# Reshaping a minibinder against a GntR family regulator

Target sequence: MDELVPGQVGFRDVAGALREQLVAKVYPPGAQLPSEASIARSFGCSRDTVRDAMDVLTVEGWVVRRRGRLAIVRPSQERVLIELPPDATVTVRPMTLPEADSYRCGQGVAMFEVRVGLECQLYRGDLFALTTRQASAG

Starting binder sequence: SMLTLDELKAEFQRRGQRLLRENPGASIDELLEGANLIVQALWLYAPRDEASWRVVEDATVAIYREVRRARAAQ

Backbone model:
């Protein structure tokens, strides 16, 4: 196995290192993260590499990106709102062990099952909330 | 049921292309949310091994970059 060459940091390396800091609560829930430029300087990589890493952390449920603001560590109560389709039926079940392993998240996470006809969409209950908000009358 | 690695890659590509094609007026924020939903949906079908998780990570990066490229003026 070859040692990593200094200055050849990929997005997986950055995501991994930041994830370790998040687990260790170097940045606790709700805290602002440094800018992508500052993180890039800290790791010696491009801002595009950091942006890629941050996108991975976002889909993993670690961070929340905000337009025109620094990203934050996702607060445990923060949810993305999903507007329910008309005629949707919602059921809730525990995430299966394979699902929890795939998402690399803890056990006991609820899954929303949202059905319209024969189609079903699944949403992690720790990341999403469901709403019946209707669009403004046009 | 699990997808093969090739099927998983193909589904990410297809849904990413559809997201952009079917939402020409959507803002960058709306498209990034759509990208997140694509990843969440397809992650359920990824086999639980390192190769598949790397495919998910690579596809995440690819979709997010494509969305940003499509909306570079925002």
């Amino acid at each position: 196995m070859d040692e990593l060459v200094p200055g050849q940091v990929g997005f997986r390396d950055v995501a991994g290192a930041l994830r370790e800091q998040l687990v260790a609560k170097v940045y606790p829930p709700g805290a602002q993260l440094p800018s992508e430029a500052s993180i890039a300087r800290s790791f010696g990589c491009s801002r595009d590499t950091v942006r890629d890493a941050m996108d991975v952390l976002t889909v993993e449920g670690w961070v929340v990106r905000r337009r025109g603001r620094l990203a934050i560590v996702r607060p445990s109560q923060e949810r993305v709102l999903i507007e329910l389709p008309p005629d949707a039926t919602v059921t809730v079940r525990p995430m299966t062990l394979p699902e929890a392993d795939s998402y690399r998240c803890g056990q006991g996470v609820a899954m929303f099952e949202v059905r319209v006809g024969l189609e079903c969409q699944l949403y992690r209950g720790d990341l999403f909330a469901l709403t019946t908000r209707q669009a403004s009358a046009g | 049921s699990m997808l093969t690695l090739d099927e998983l890659k193909a589904e990410f590509q297809r849904r990413g292309q559809r997201l952009l094609r079917e939402n020409p007026g959507a803002s960058i924020d709306e498209l990034l949310e759509g990208a997140n939903l694509i990843v969440q949906a397809l992650w359920l079908y990824a086999p639980r091994d390192e190769a598949s998780w790397r495919v998910v990570e690579d596809a995440t990066v690819a979709i997010y970059r494509e969305v940003r490229r499509a909306r570079a003026a925002q």

The target is a GntR family transcriptional regulator from Dactylosporangium, possibly just one domain of it, and the binder is a 74-residue helical miniprotein. The site centres on a target helix carrying R51, D52, D55, V56, V59 and E60, with F11 and R12 nearby. Binder helix 3 lies along this mixture of charges and hydrophobic side chains. Helix 2 touches target V59 and reaches a second patch around target Y103, L122 and F128.

All structures and binding changes here come from computational prediction, not measurement. Each design is built on the current lead, initially the starting binder, and compared with it. Replacements always refer to the binder.

## Helix 2 and the edges of the site

The first design combines D6→E, L32→A and L44→K, and it ranks far worse. Binder D6 and L32 have no steady target contact, whereas L44 rests against target E99, Y103 and L122. A charged lysine may suit that partly hydrophobic patch poorly in this arrangement, but the variant has no reliable pose in which to check.

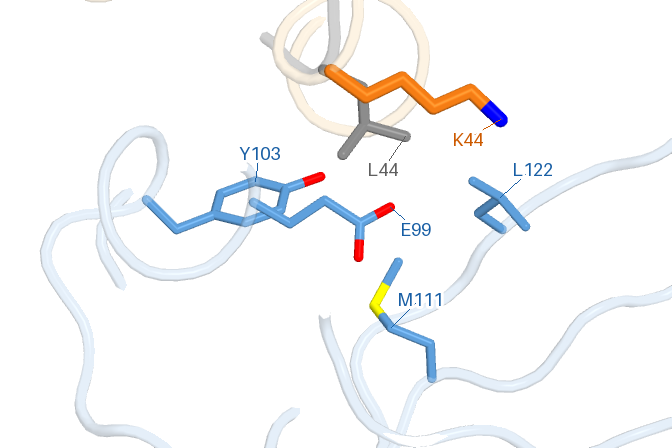
L44→K overlaid on the earlier pose near target E99, Y103 and L122, with the old side chain gray, the new one orange and target residues blue. In every panel, a dashed line is a polar contact in that particular model; the text counts only contacts that most of the models share.

Q40→D, R48→F, R65→Q and R68→Q are together predicted to be strongly deleterious, and the binder cannot be placed with confidence. In the lead, binder Q40 hydrogen-bonds to the backbone of target V59, while the three arginines pair with target D101, D52 and D55, respectively. Removing their positive charges while adding an aspartate plausibly works against these acidic partners.

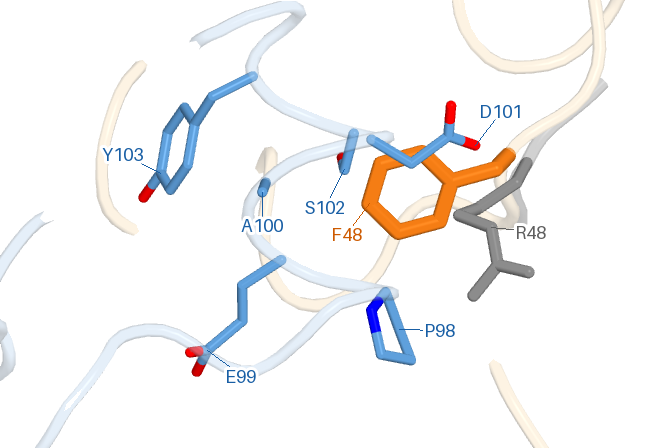
R48→F overlaid on the earlier pose near target P98 and D101.

With D29→R, L44→I, E57→I and Y64→F, the modelled interface deteriorates sharply. No dependable pose emerges. One suspect is the loss of binder E57, which forms salt bridges with target R12 and R104. Isoleucine offers hydrophobic bulk but cannot balance either charge.

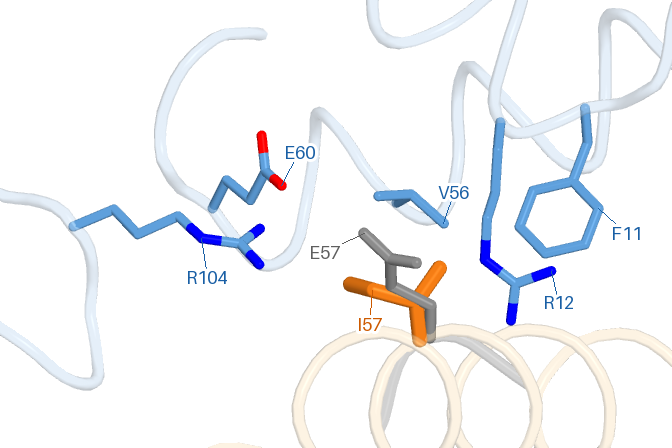
E57→I overlaid on the earlier pose near target F11, R12 and R104.

The combination of N36→H, A41→E and W53→R is predicted to be beneficial. Binder N36 only grazes target V59, but the larger histidine ring settles against V59 and G108. Binder E41 has no steady contact, and R53 gives up the tryptophan's contact with target R104. Binder T60 gains contact with target D55, while contacts with target E99, S102 and F128 are lost. Better packing at position 36 may explain the gain, though it is not tested alone. All three replacements are carried forward in the new lead.

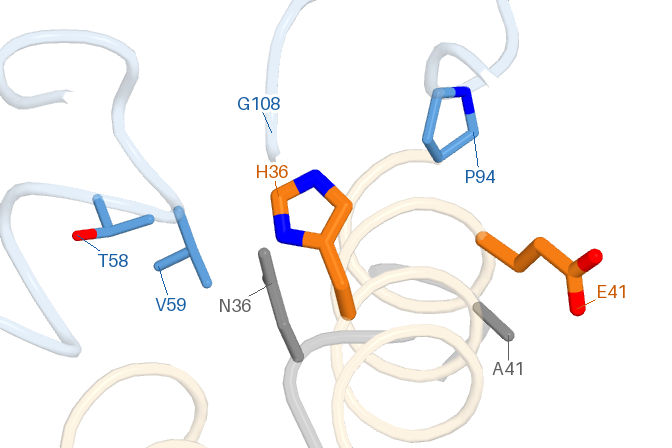
N36→H and A41→E with target T58, V59, P94 and G108.

## The charges along helix 3

E33→D, R54→I and R65→Y are expected to hurt badly, leaving the binder's position uncertain. In the lead, binder E33 only brushes the target, R54 lies against target R12, and R65 pairs with target D52. Tyrosine cannot form that salt bridge, which may be part of the cost.

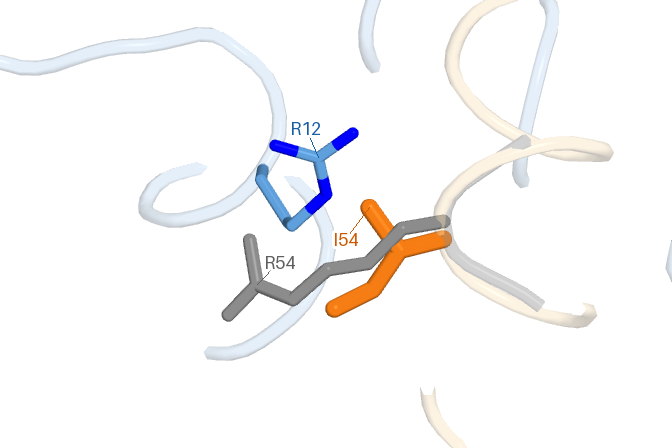
R54→I overlaid on the earlier pose beside target R12.

A design carrying L37→F, V39→Q, E57→L and R68→E ranks far below the current lead. Although it yields no trustworthy pose, the old contacts suggest several problems. Binder L37 rests on target P94, V39 on target V59, and E57 and R68 pair with target R12 and D55. The replacements would put a polar group against the valine, remove the arginine's partner and set one acid against another.

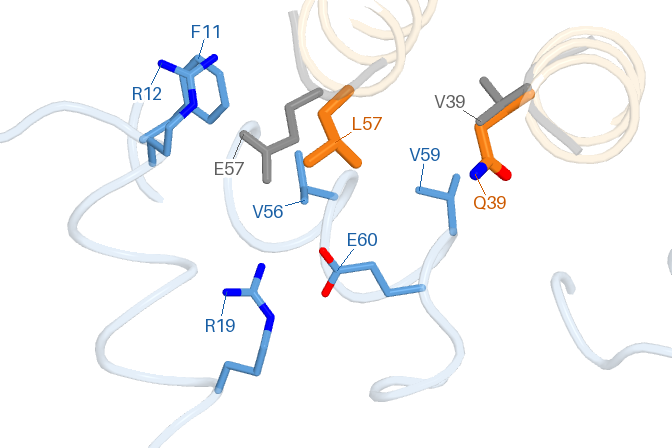
E57→L and V39→Q overlaid on the earlier pose near target R12, V56 and V59.

For E33→R, R65→I and R68→H, the prediction is a steep deterioration, with no settled binding arrangement. Isoleucine is uncharged, and histidine is shorter than arginine and mostly neutral, so target D52 and D55 would probably both lose their partners. Binder R68 does sit near the like charges of target R51 and R65, but its bridge to the aspartate may outweigh that repulsion.

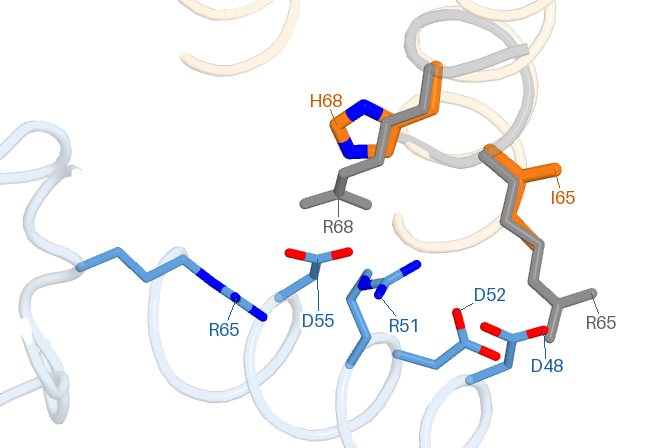
R68→H and R65→I overlaid on the earlier pose near target R51, D52 and D55.

## The surface around target V59

V39→L, Q40→L and D58→H are predicted to be highly deleterious. The binder adopts a different pose, in which L39 and H58 have no steady contact and L40 just grazes target P75. Gone are the packing of position 39 against target V59, the hydrogen bond from Q40 to that valine's backbone, and the salt bridge from D58 to target R12. The lost polar contacts may have helped orient the helices.

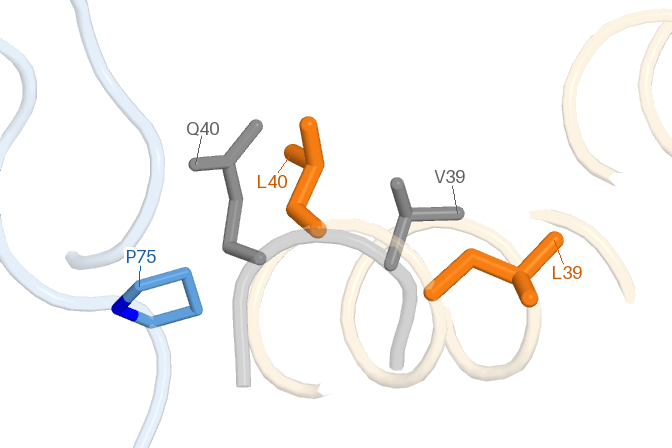
Q40→L and V39→L near target P75, with the old binder superposed on the new pose.

With L32→A, V39→L, L44→K and Y64→F, the modelled interface improves. The pose shifts, bringing the small binder A32 against target T58. Binder L39 keeps contact with target V59, while F64 stays on target D55 but leaves the valine. Elsewhere, binder F12 reaches target V59, D29 trades a salt bridge with target R67 for packing on target R65, and E33 pairs with target R74. Binder Q40 and W43 lose their contacts with the valine.

This design becomes the current lead, although each of its replacements has appeared in a poorly ranked combination. Context evidently matters. Position 44, for instance, touches the target in the starting binder but has no steady contact by this stage, which may make lysine easier to accommodate.

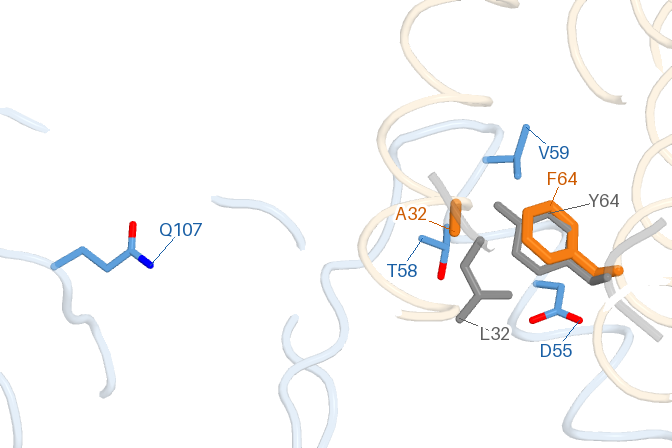
Y64→F and L32→A with target D55, T58 and V59.

F12→I, D29→G and T60→I together rank worse. As the pose shifts, the smaller side chains at binder positions 12 and 29 lose target V59 and R65, respectively. Binder I60 touches the same target residues as threonine does: D55, V56 and V59. Helix 3 picks up some contacts, including F64 with target V59, but these apparently do not make up for the losses.

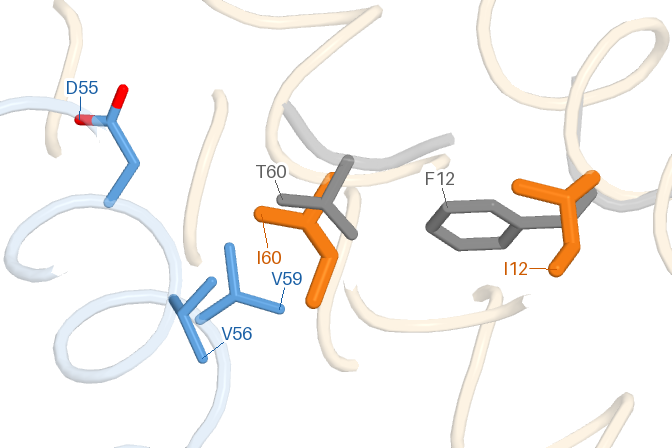
T60→I and F12→I near target D55, V56 and V59, with the old binder superposed on the new pose.

The set A35→W, T60→M, F64→N and R68→W is expected to hurt severely, and its pose is unresolved. Binder A35 and T60 both lie against target V59, where much larger side chains could hold the helices away. The design also gives up the aromatic packing of F64 and the charge of R68, both directed at target D55.

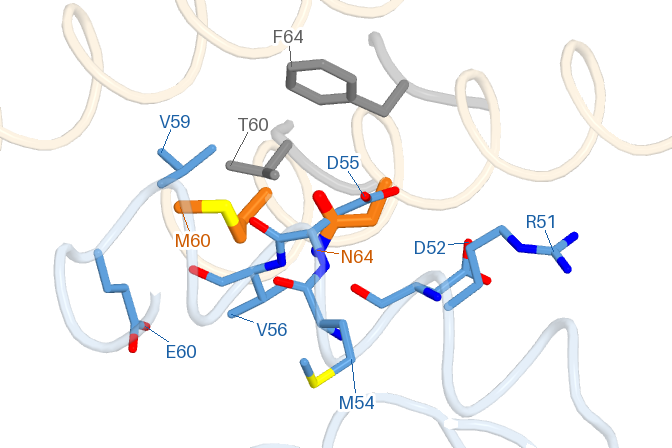
T60→M and F64→N overlaid on the earlier pose near target D55, V56 and V59.

A32→V, V61→N and R68→N make the modelled interface much worse, with no credible placement of the binder. Valine might crowd target T58, and asparagine at 61 would replace a hydrophobic contact with target F11. Asparagine at 68 is short and neutral, so it cannot preserve the salt bridge to target D55.

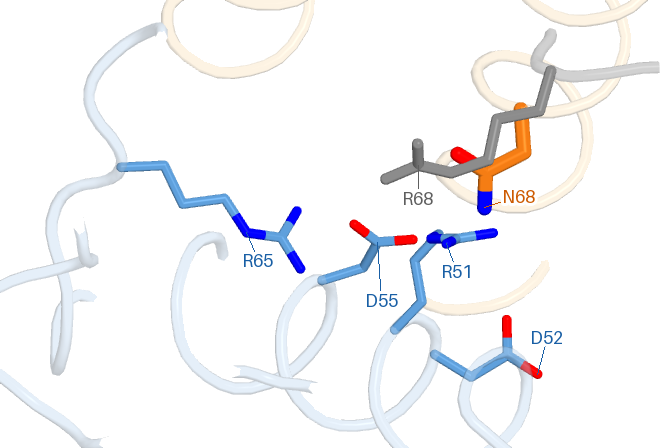
R68→N overlaid on the earlier pose near target R51, D55 and R65.

The design with Q13→E, H36→F, L39→A and R54→E ranks far worse. Binder F36 still touches target V59 and G61 and adds L127, but its ring cannot make the histidine's hydrogen bond to the V59 backbone. Binder A39 scarcely reaches that valine, E54 stays beside target R12, and position 13 remains without steady contact. In the shifted pose, binder F12, A32 and A35 also lose their contacts, suggesting that the cluster around target T58 and V59 loosens as a whole.

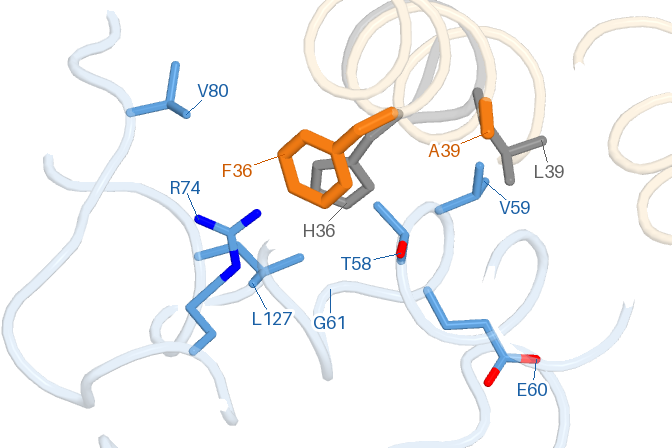
H36→F and L39→A near target V59, G61 and L127, with the old binder superposed on the new pose.

## Helix 3 and the neighbouring target loops

A32→H, E57→S and V61→I are predicted to be strongly deleterious, and no convincing pose is found. In the current lead, binder E57 bridges to target R12 and R19, which serine cannot do. Extra bulk against target T58 at position 32, and against target F11 and D52 at position 61, may add to the damage.

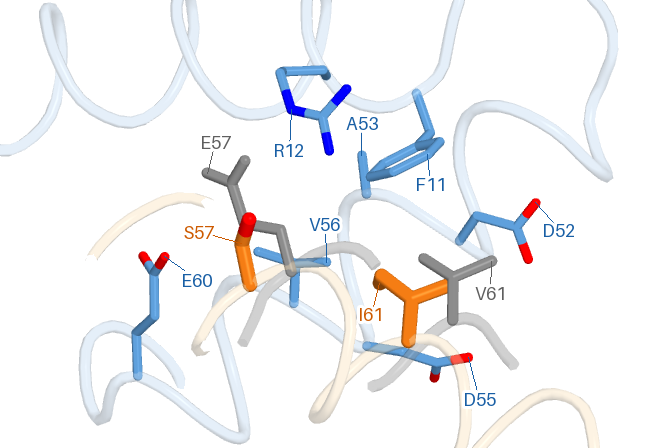
E57→S and V61→I overlaid on the earlier pose near target F11, R12 and D52.

R54→E, F64→I and R65→K are expected to hurt. Binder E54 removes a like-charge pairing with target R12 and makes a backbone hydrogen bond to it, but forms no salt bridge. Binder I64 still touches target D55, and K65 still pairs with target D52. Although binder E57 loses its packing on target R12, these largely preserved contacts do not clearly explain the decline.

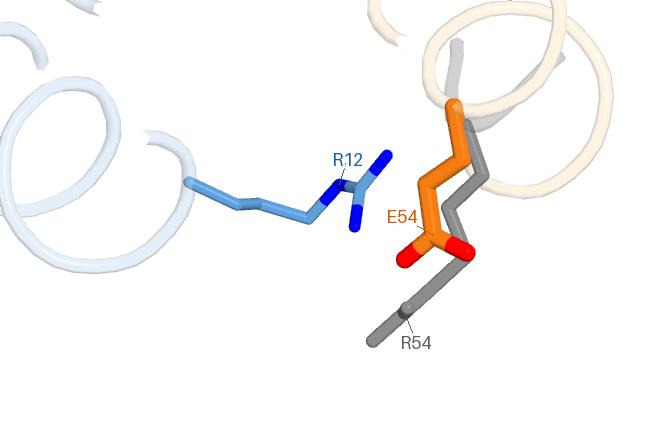
R54→E beside target R12, with the old binder superposed on the new pose.

With E57→W, T60→L and R68→Y, the ranking falls a long way and the pose is uncertain. Aromatic rings replace the binder charges that pair with target R12, R19 and D55, while leucine adds bulk over target V56 and V59. A larger hydrophobic surface seems a poor substitute for matched charges here.

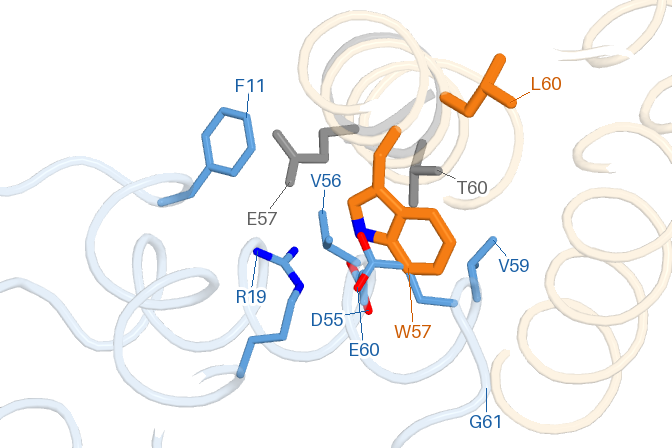
E57→W and T60→L overlaid on the earlier pose near target R19, V56 and V59.

Under E33→Q, H36→Y and E57→N, the modelled interface deteriorates. Binder Y36 touches more of the target and hydrogen-bonds to target R74, but loses the bond to the V59 backbone. Binder Q33 loses the salt bridge to target R74, and N57 trades the bridges to target R12 and R19 for a hydrogen bond with target E60. The new neutral bonds probably do not repay the lost charge pairs.

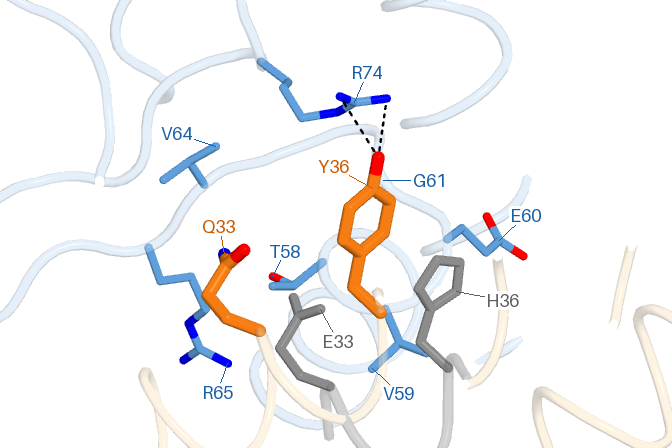
H36→Y and E33→Q with target V59, G61 and R74.

## What the predictions favor

The best design overall carries L32→A, N36→H, V39→L, A41→E, L44→K, W53→R and Y64→F. It ranks far better than the starting binder, and its predicted interface is confident.

Final binder sequence: SMLTLDELKAEFQRRGQRLLRENPGASIDELAEGAHLILQELWKYAPRDEASRRVVEDATVAIFREVRRARAAQ

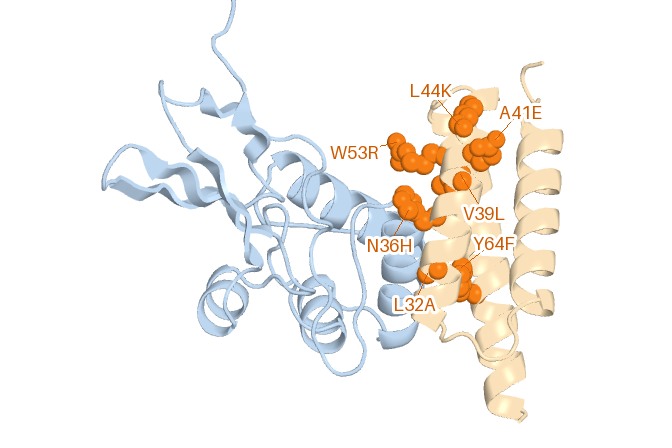
The final complex, with the target pale blue, the binder pale orange and side chains that differ from the start as orange spheres.

Because the replacements come in groups, preferences at individual positions remain inferences. The predictions favor a close-fitting cluster around target V59, made from binder F12, A35, H36, L39 and T60. Histidine seems to suit position 36 because it combines ring packing with a hydrogen bond to the target backbone. Small A32 fits against target T58, V61 supplies a compact hydrophobic contact with target F11, and F64 lies over target D55.

Around this cluster, the predictions favor complementary charges. Acidic binder residues at 33, 57 and 58 meet target R74, R12 and R19, while arginines at 65 and 68 meet target D52 and D55. Every design that replaces binder E57, R65 or R68 ranks worse, even where a replacement relieves a nearby like charge. The changes to avoid, by these predictions, are neutralizing or reversing those charges, giving up the histidine's hydrogen bond, and adding bulk at binder positions 32, 35, 60 and 61.